Student: The target is the queuosine biosynthesis protein QueC from Micromonospora.

Target sequence: MPRVAVPENGQLALNPALTPARVAACSTRSVHPHTLSLLNELIRSVGGEVSLVNPYLHLTKGEVCQHALTAGLPPAVLTGATVSCGHPPRDRSEFHCGHCYPCLVRRSGLLAAIGADDTPYAKDVWSLPDDLDAAADRRALHRWLSRRFGVRDLFTDMPLPDGLDLCPLLQVVERGRAELATLFARHGQPVPSSR

Starting binder sequence: GFEKSLALARRYFGLEGAREAKKEEPNMIIVVFLFRDDKGRTELYILFYNKDLLQAWLQVFVIDDDDGDGSVSASLYYVDDDDDDIYLLSSN

A model of the two together, with the target as the first chain:
Amino acid sequence: MPRVAVPENGQLALNPALTPARVAACSTRSVHPHTLSLLNELIRSVGGEVSLVNPYLHLTKGEVCQHALTAGLPPAVLTGATVSCGHPPRDRSEFHCGHCYPCLVRRSGLLAAIGADDTPYAKDVWSLPDDLDAAADRRALHRWLSRRFGVRDLFTDMPLPDGLDLCPLLQVVERGRAELATLFARHGQPVPSSR
Amino acid sequence: GFEKSLALARRYFGLEGAREAKKEEPNMIIVVFLFRDDKGRTELYILFYNKDLLQAWLQVFVIDDDDGDGSVSASLYYVDDDDDDIYLLSSN
Repeated sequence: MPRVAVPENGQLALNPALTPARVAACSTRSVHPHTLSLLNELIRSVGGEVSLVNPYLHLTKGEVCQHALTAGLPPAVLTGATVSCGHPPRDRSEFHCGHCYPCLVRRSGLLAAIGADDTPYAKDVWSLPDDLDAAADRRALHRWLSRRFGVRDLFTDMPLPDGLDLCPLLQVVERGRAELATLFARHGQPVPSSR
Repeated sequence: GFEKSLALARRYFGLEGAREAKKEEPNMIIVVFLFRDDKGRTELYILFYNKDLLQAWLQVFVIDDDDGDGSVSASLYYVDDDDDDIYLLSSN
């Protein structure tokens, strides 16, 4: 039975709730392990003989980028030929808005793997006033990084398939949080609970 | 909402003849559409509707599983029921 890769780093695949008030409201989780399990059930129910898999579930964004570099992908191709943004480009020419959660994870991953991020972004997320809606993901993410993350946070609002090992899922989120904390510190917004 | 996004996706991609299944979850609705020919070529369309964001995406896979190499192409679309249009977000 053919396997079709739906690659996504573990942090975006799990997409943990960033705030308690937005637990049910904030995410589609299209490549979450529960979602992929449902999709594979639906595909079989209509006679499909393919399986969707995420080969990067246990890797951070930086680690996915590093695997591509180690496999020989030039850094310029990694930056120029990929799109991470979660917003459709309805009113702009840039492929990346620069302020959504997937853009922030992209920023952290490219920083970790390359040491720089040359992506053209529509907005400089670090200069946005805190009260703008466009700054909402930056604010929520900084606050979320300031809190502890534990195993119960993995399934606060979305179940996990039976038999799935939770340890590597917790570990990939913790490593992804460290990449994001490094990004915030680089831009003058260190995360105080990193000790 | 969902019914408009579903109707738009069906019209834009011509999905009336597909094998179809739906699953509703508390925060999302997933619809799968499948076409398969007798040579093993599969077209798979997956509509995701986020009930909290009121937004839809459609993932398309074309899987050519003949004896040669089993090629796969993938495309992702945003379904904009406000503008009655669909926008390609990525492909490979």

All structures and binding effects here are computed predictions, which only experiments could confirm.

What does the replacement F61->Q do to the binder?

Tutor: It is expected to reduce affinity. The binder's F61, on strand 4, rests against the target's V4, V6 and L52, whereas glutamine only grazes the valines. A polar amide is probably a poor substitute for a ring on this hydrophobic patch. The starting design remains the parent sequence, on which each mutant is built.

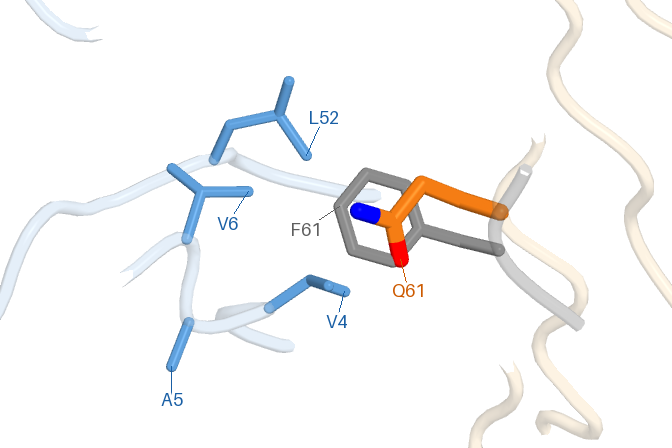
The binder's F61->Q is shown with the old side chain in gray, the new one in orange, and target residues V4, A5, V6 and L52 in blue. Dashes in these pictures mark polar contacts in a single prediction; the discussion ignores those that don't recur across predictions.

Student: What about L34->D/I63->L?

Tutor: Predicted affinity decreases. On binder strand 2, L34 lies against the target's V46 and G48, which aspartate hardly reaches. On strand 4, leucine at 63 keeps isoleucine's contacts with the target's V4 and V50. A charge beside a nonpolar surface seems the likelier cause, though the pair cannot be separated. Neither replacement is kept.

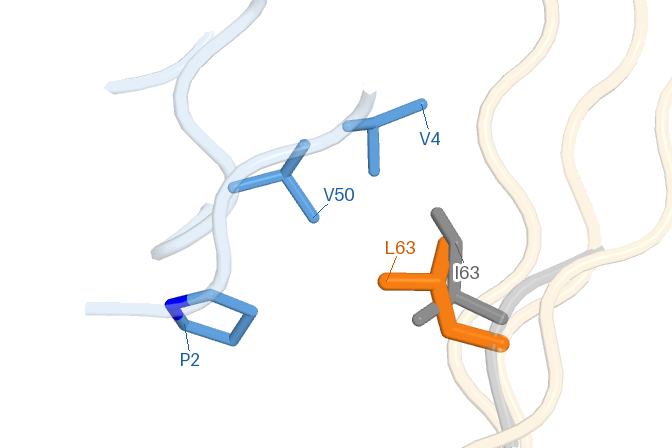
The binder's I63->L is shown near target residues P2, V4 and V50.

Student: How does R19->N fare?

Tutor: Predicted binding is essentially unchanged. Both arginine and asparagine at this strand 1 position meet the target's V46, so that contact appears not to need a long, charged side chain. A tie leaves the parent sequence as it is.

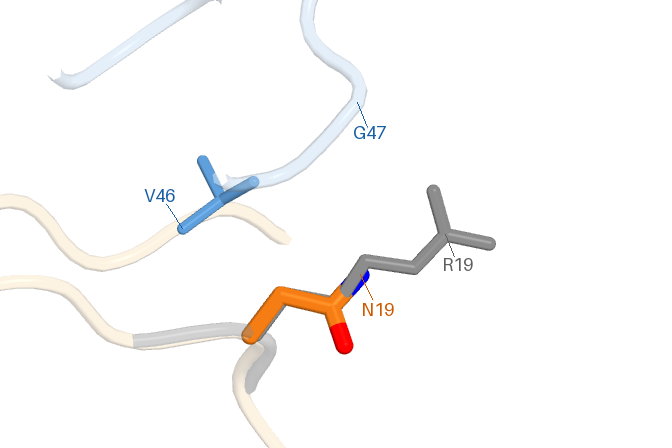
Target residues V46 and G47 appear beside the binder's R19->N.

Student: And the mutant E25->N/L53->Y?

Tutor: It gives a predicted loss and is set aside. The binder's E25, on strand 1, hydrogen bonds to the target's H34 and leans on L38; asparagine keeps only the L38 contact. At loop position 53, leucine brushes the target's A25, and tyrosine adds just a faint contact with R22. Elsewhere, the binder's K23 gains a salt bridge to the target's E41. The lost hydrogen bond or the bulkier loop residue could be responsible.

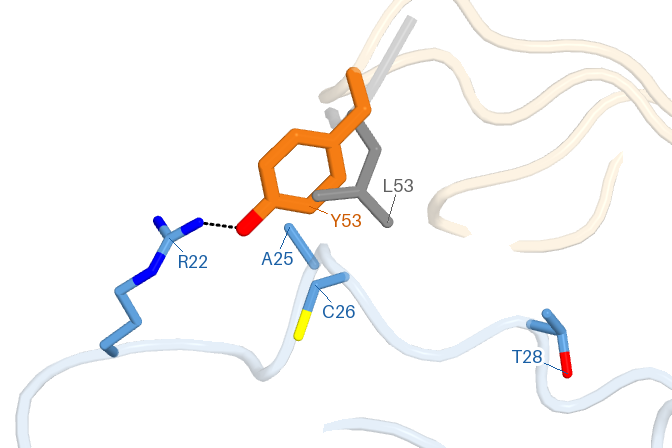
The binder's L53->Y is drawn with target residues R22, A25, C26 and T28.

Student: What happens with R36->K/L53->E?

Tutor: Predicted affinity decreases sharply, so both are dropped. Lysine at 36, on strand 2, preserves arginine's salt bridge with the target's E49, while glutamate at 53 loses the light contact with the target's A25. The whole binder shifts: strand 2 gains contacts, but its W57 leaves the target's T28, and its F61 leaves the target's V4 and L52. That movement may explain the loss, though either replacement could trigger it.

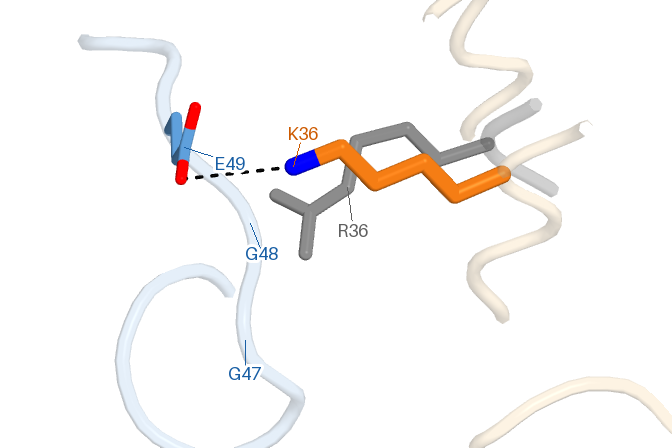
The binder's R36->K is shown alongside target residues G47, G48 and E49.

Student: How about R36->Q/L89->I?

Tutor: This pair is predicted to be harmless. Glutamine gives up the salt bridge to the target's E49, and isoleucine on strand 6 loses leucine's contact with the target's P88. Neither interaction seems essential, but with no gain the parent sequence stays.

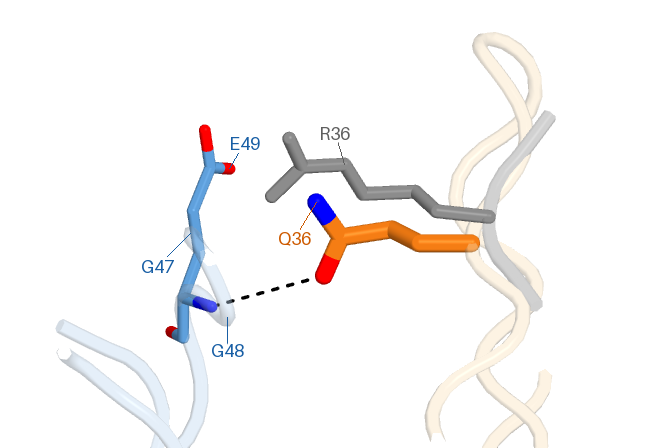
Target residues G47, G48 and E49 are drawn around the binder's R36->Q.

Student: What is predicted for E25->L/D52->Y?

Tutor: Affinity is expected to stay about the same, and neither is adopted. Leucine at 25 still meets the target's L38 but cannot hydrogen bond to H34. At loop position 52, where aspartate has no stable partner, tyrosine reaches the target's A24 and A25. Either the hydrogen bond matters little or the new loop contact offsets its loss.

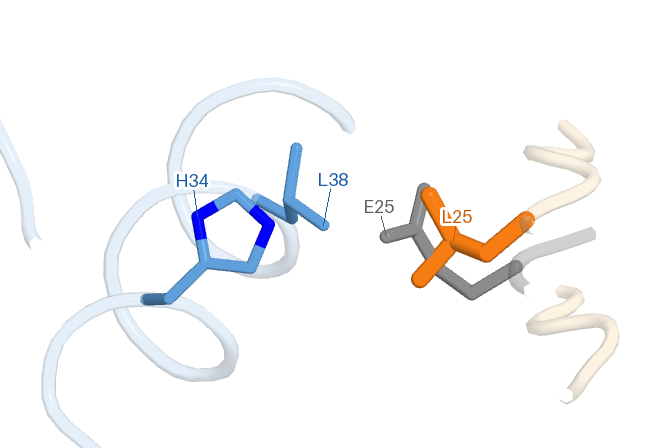
The binder's E25->L is shown with target residues H34 and L38.

Student: What does M28->F/W57->Y do?

Tutor: It is expected to enhance affinity. On binder strand 2, M28 contacts the target's T35, whereas phenylalanine settles against L38 and M158. On strand 4, tyrosine at 57 touches the target's T28 more lightly than tryptophan does. The binder's I30 also gains the target's L39. A ring among hydrophobic side chains plausibly drives the gain, although neither replacement is tested alone. Both enter the parent sequence.

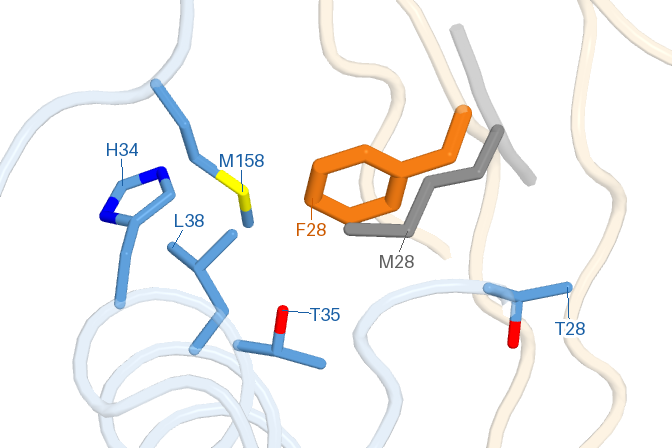
The binder's M28->F appears among target residues T28, H34, T35, L38 and M158.

Student: On that background, what about R19->H/L53->V?

Tutor: Predicted binding is about the same, so neither is kept. Histidine stays against the target's V46 but lacks the hydrogen bond that arginine now makes to its backbone. Valine loosens the contact that leucine now has with the target's A25. Position 19 again looks tolerant.

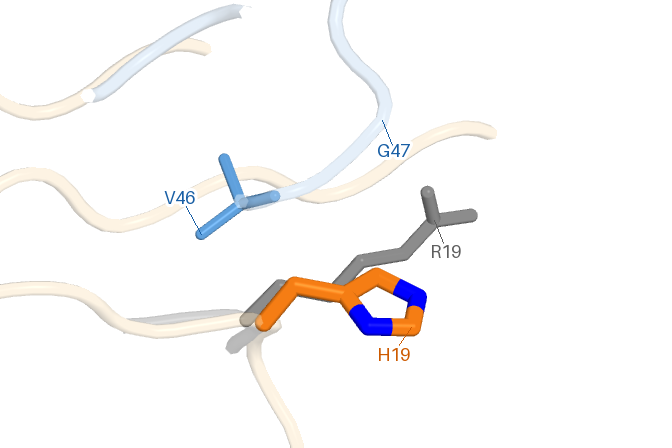
The binder's R19->H is drawn next to target residues V46 and G47.

Student: How does L44->F/N50->L compare?

Tutor: It brings a large predicted loss and is discarded. Both positions lie on binder strand 3. Phenylalanine at 44 keeps leucine's contact with the target's I43 and adds G48 and V50. At 50, asparagine skims the target's S27 and T28, and leucine skims only T28. These contacts do not explain so large a loss, though the ring might crowd its site.

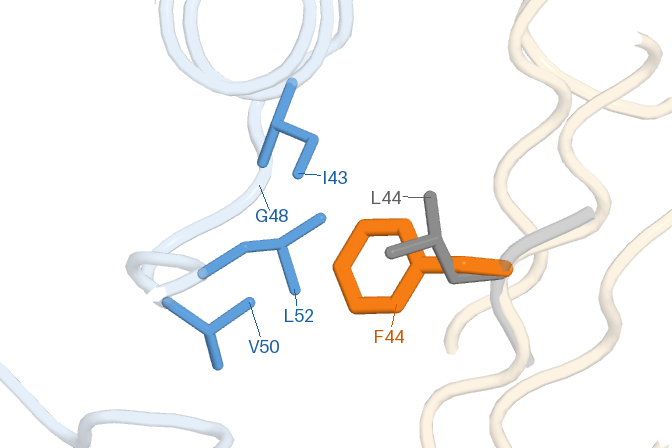
Target residues I43, G48, V50 and L52 are shown with the binder's L44->F.

Student: And E25->N/L44->I?

Tutor: This mutant is predicted to be very harmful. Asparagine at 25 now loses both H34 and L38 on the target. Isoleucine at 44 leaves the target's I43 and only grazes V50, perhaps because it branches closer to the backbone. Both mutants altering L44 fare badly, suggesting that leucine's shape matters, but each carries a second replacement. The parent sequence stands.

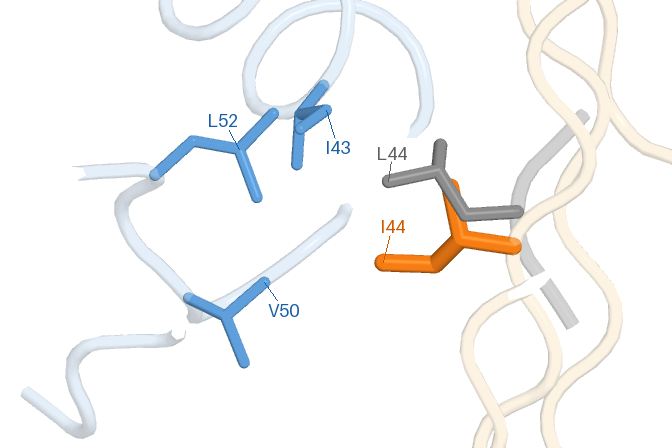
The binder's L44->I is shown near target residues I43, V50 and L52.

Student: What comes of N50->D?

Tutor: Predicted binding is improved, and D50 joins the parent sequence. Aspartate sits against the target's T28, which asparagine only skims. Nearby, the binder's F48 trades the target's L39 for T28 and R29, and the binder's V32 gains the target's I43. A negative charge may suit the neighborhood of the target's R29, but no salt bridge appears, so a closer fit is at least as plausible.

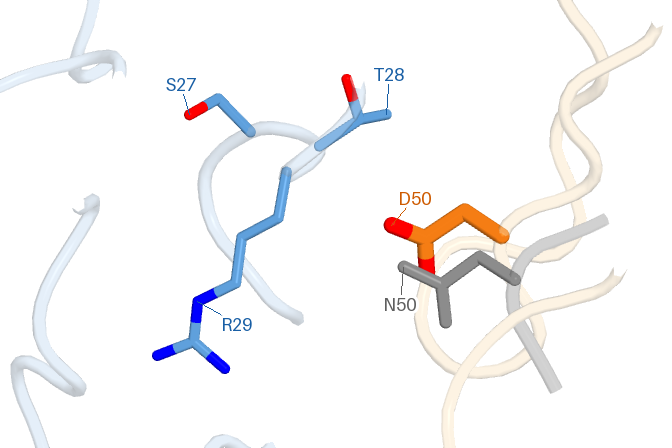
The binder's N50->D is drawn with target residues S27, T28 and R29.

Student: What is the effect of A21->Y?

Tutor: Predicted binding is greatly reduced, so alanine stays. The binder's A21, on strand 1, tucks against the target's L42. Tyrosine reaches V46 instead, while the binder's R19 loses its hold on that valine and its I30 loses the target's L38. The ring is probably too large to let the sheet lie close to this helix. New salt bridges from the binder's D50 and D52 to the target's R29 do not compensate.

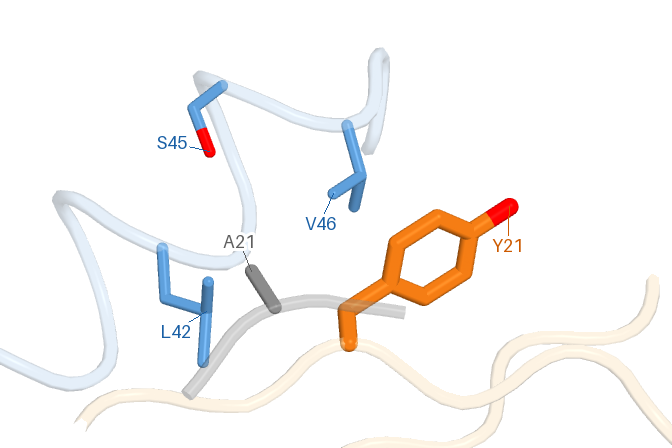
Target residues L42, S45 and V46 appear with the binder's A21->Y.

Student: What about I46->L?

Tutor: It is predicted to be harmless, without a gain to carry forward. Leucine at this strand 3 position retains the contact with the target's L39 and adds L52, while the binder's F61 loses L52. The changes seem to balance, so either aliphatic shape may serve here.

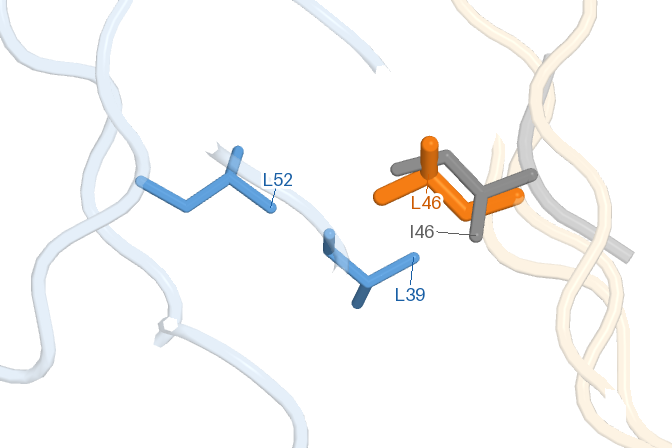
The binder's I46->L is shown beside target residues L39 and L52.

Student: How does D50->H/Q55->S turn out?

Tutor: Predicted affinity decreases steeply, and the pair is rejected. Histidine at 50 contacts the target's S27 instead of T28. The binder's F48 also loses T28, and its N27 loses a hydrogen bond to the backbone of the target's D157. Position 55, on strand 4, has no lasting target contact with either side chain, which makes the loss of aspartate the likelier, though unproven, cause.

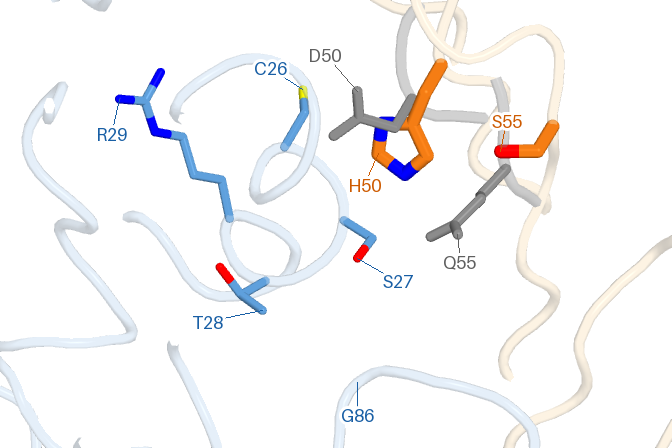
The binder's D50->H/Q55->S is drawn with target residues C26, S27, T28, R29 and G86.

Student: Does Y78->F change anything?

Tutor: Predicted binding is practically unchanged. Either ring on binder strand 5 lies against the target's P88, so the hydroxyl seems to contribute little. The parent sequence keeps tyrosine.

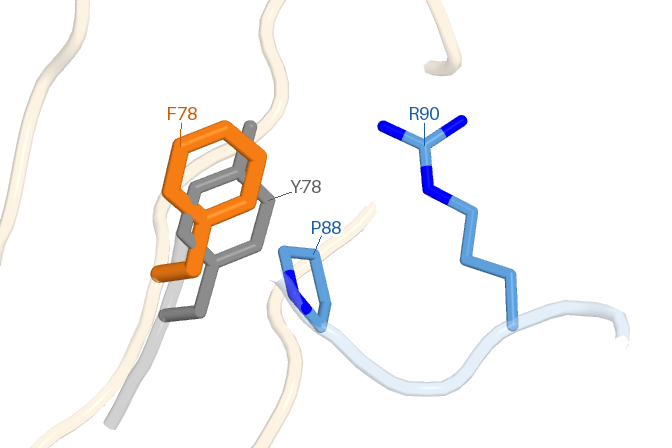
Target residues P88 and R90 are shown near the binder's Y78->F.

Student: And F48->T?

Tutor: That replacement is expected to reduce affinity and is not kept. From strand 3, the binder's F48 spans the target's T28, R29, S30 and T35, while threonine reaches only S30. The binder's D50 also loses the target's T28. The ring's breadth probably matters, and salt bridges from the binder's D50 and D52 to the target's R29 again fail to make up the difference.

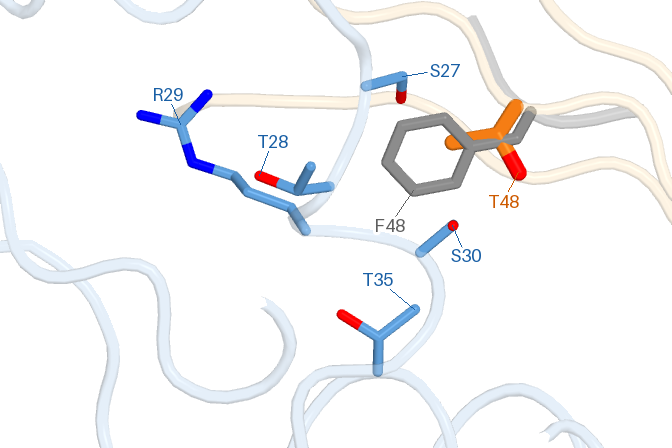
The binder's F48->T appears with target residues S27, T28, R29, S30 and T35.

Student: Which design is best overall?

Tutor: The one carrying M28->F/N50->D/W57->Y. Its predicted binding is greatly improved over the start, and its interface is modelled with confidence.

Final binder sequence: GFEKSLALARRYFGLEGAREAKKEEPNFIIVVFLFRDDKGRTELYILFYDKDLLQAYLQVFVIDDDDGDGSVSASLYYVDDDDDDIYLLSSN

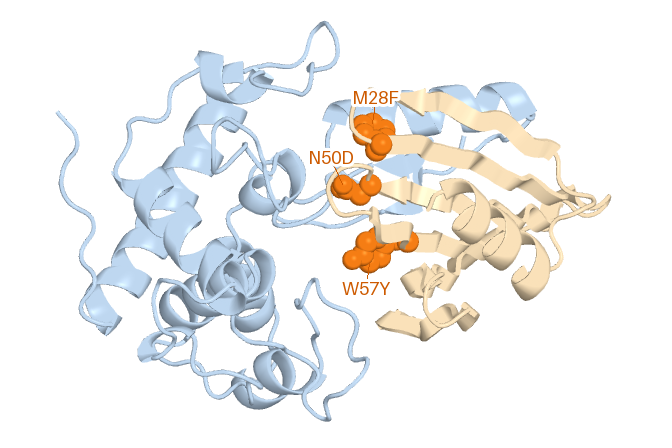
The final complex is shown with the target in pale blue, the binder in pale orange, and the side chains that differ from the start as orange spheres.

Student: So what does this target want from a binder?

Tutor: The predictions favor a close-fitting hydrophobic sheet against the target helix bearing L38, L39, L42, I43 and V46. On the binder, that means a small residue at 21 and aliphatic side chains at 30, 32, 34, 44 and 46, probably leucine at 44. They also favor phenylalanine at 61 for the target's V4 and L52, and phenylalanine at 48 with aspartate at 50 for the target loop around T28. Phenylalanine at 28, facing the target's L38 and M158, is favored together with tyrosine at 57.

Binder positions 19, 46 and 78 tolerate the replacements tried, and the salt bridge to the target's E49 looks dispensable. The predictions argue against bulk at 21, a small side chain at 48 and a polar one at 61. Less certainly, since the evidence comes from pairs, they disfavor asparagine at 25, negative charge at 34 or 53, and leucine or histidine at 50. Extra salt bridges are not expected to repay the loss of a snug fit.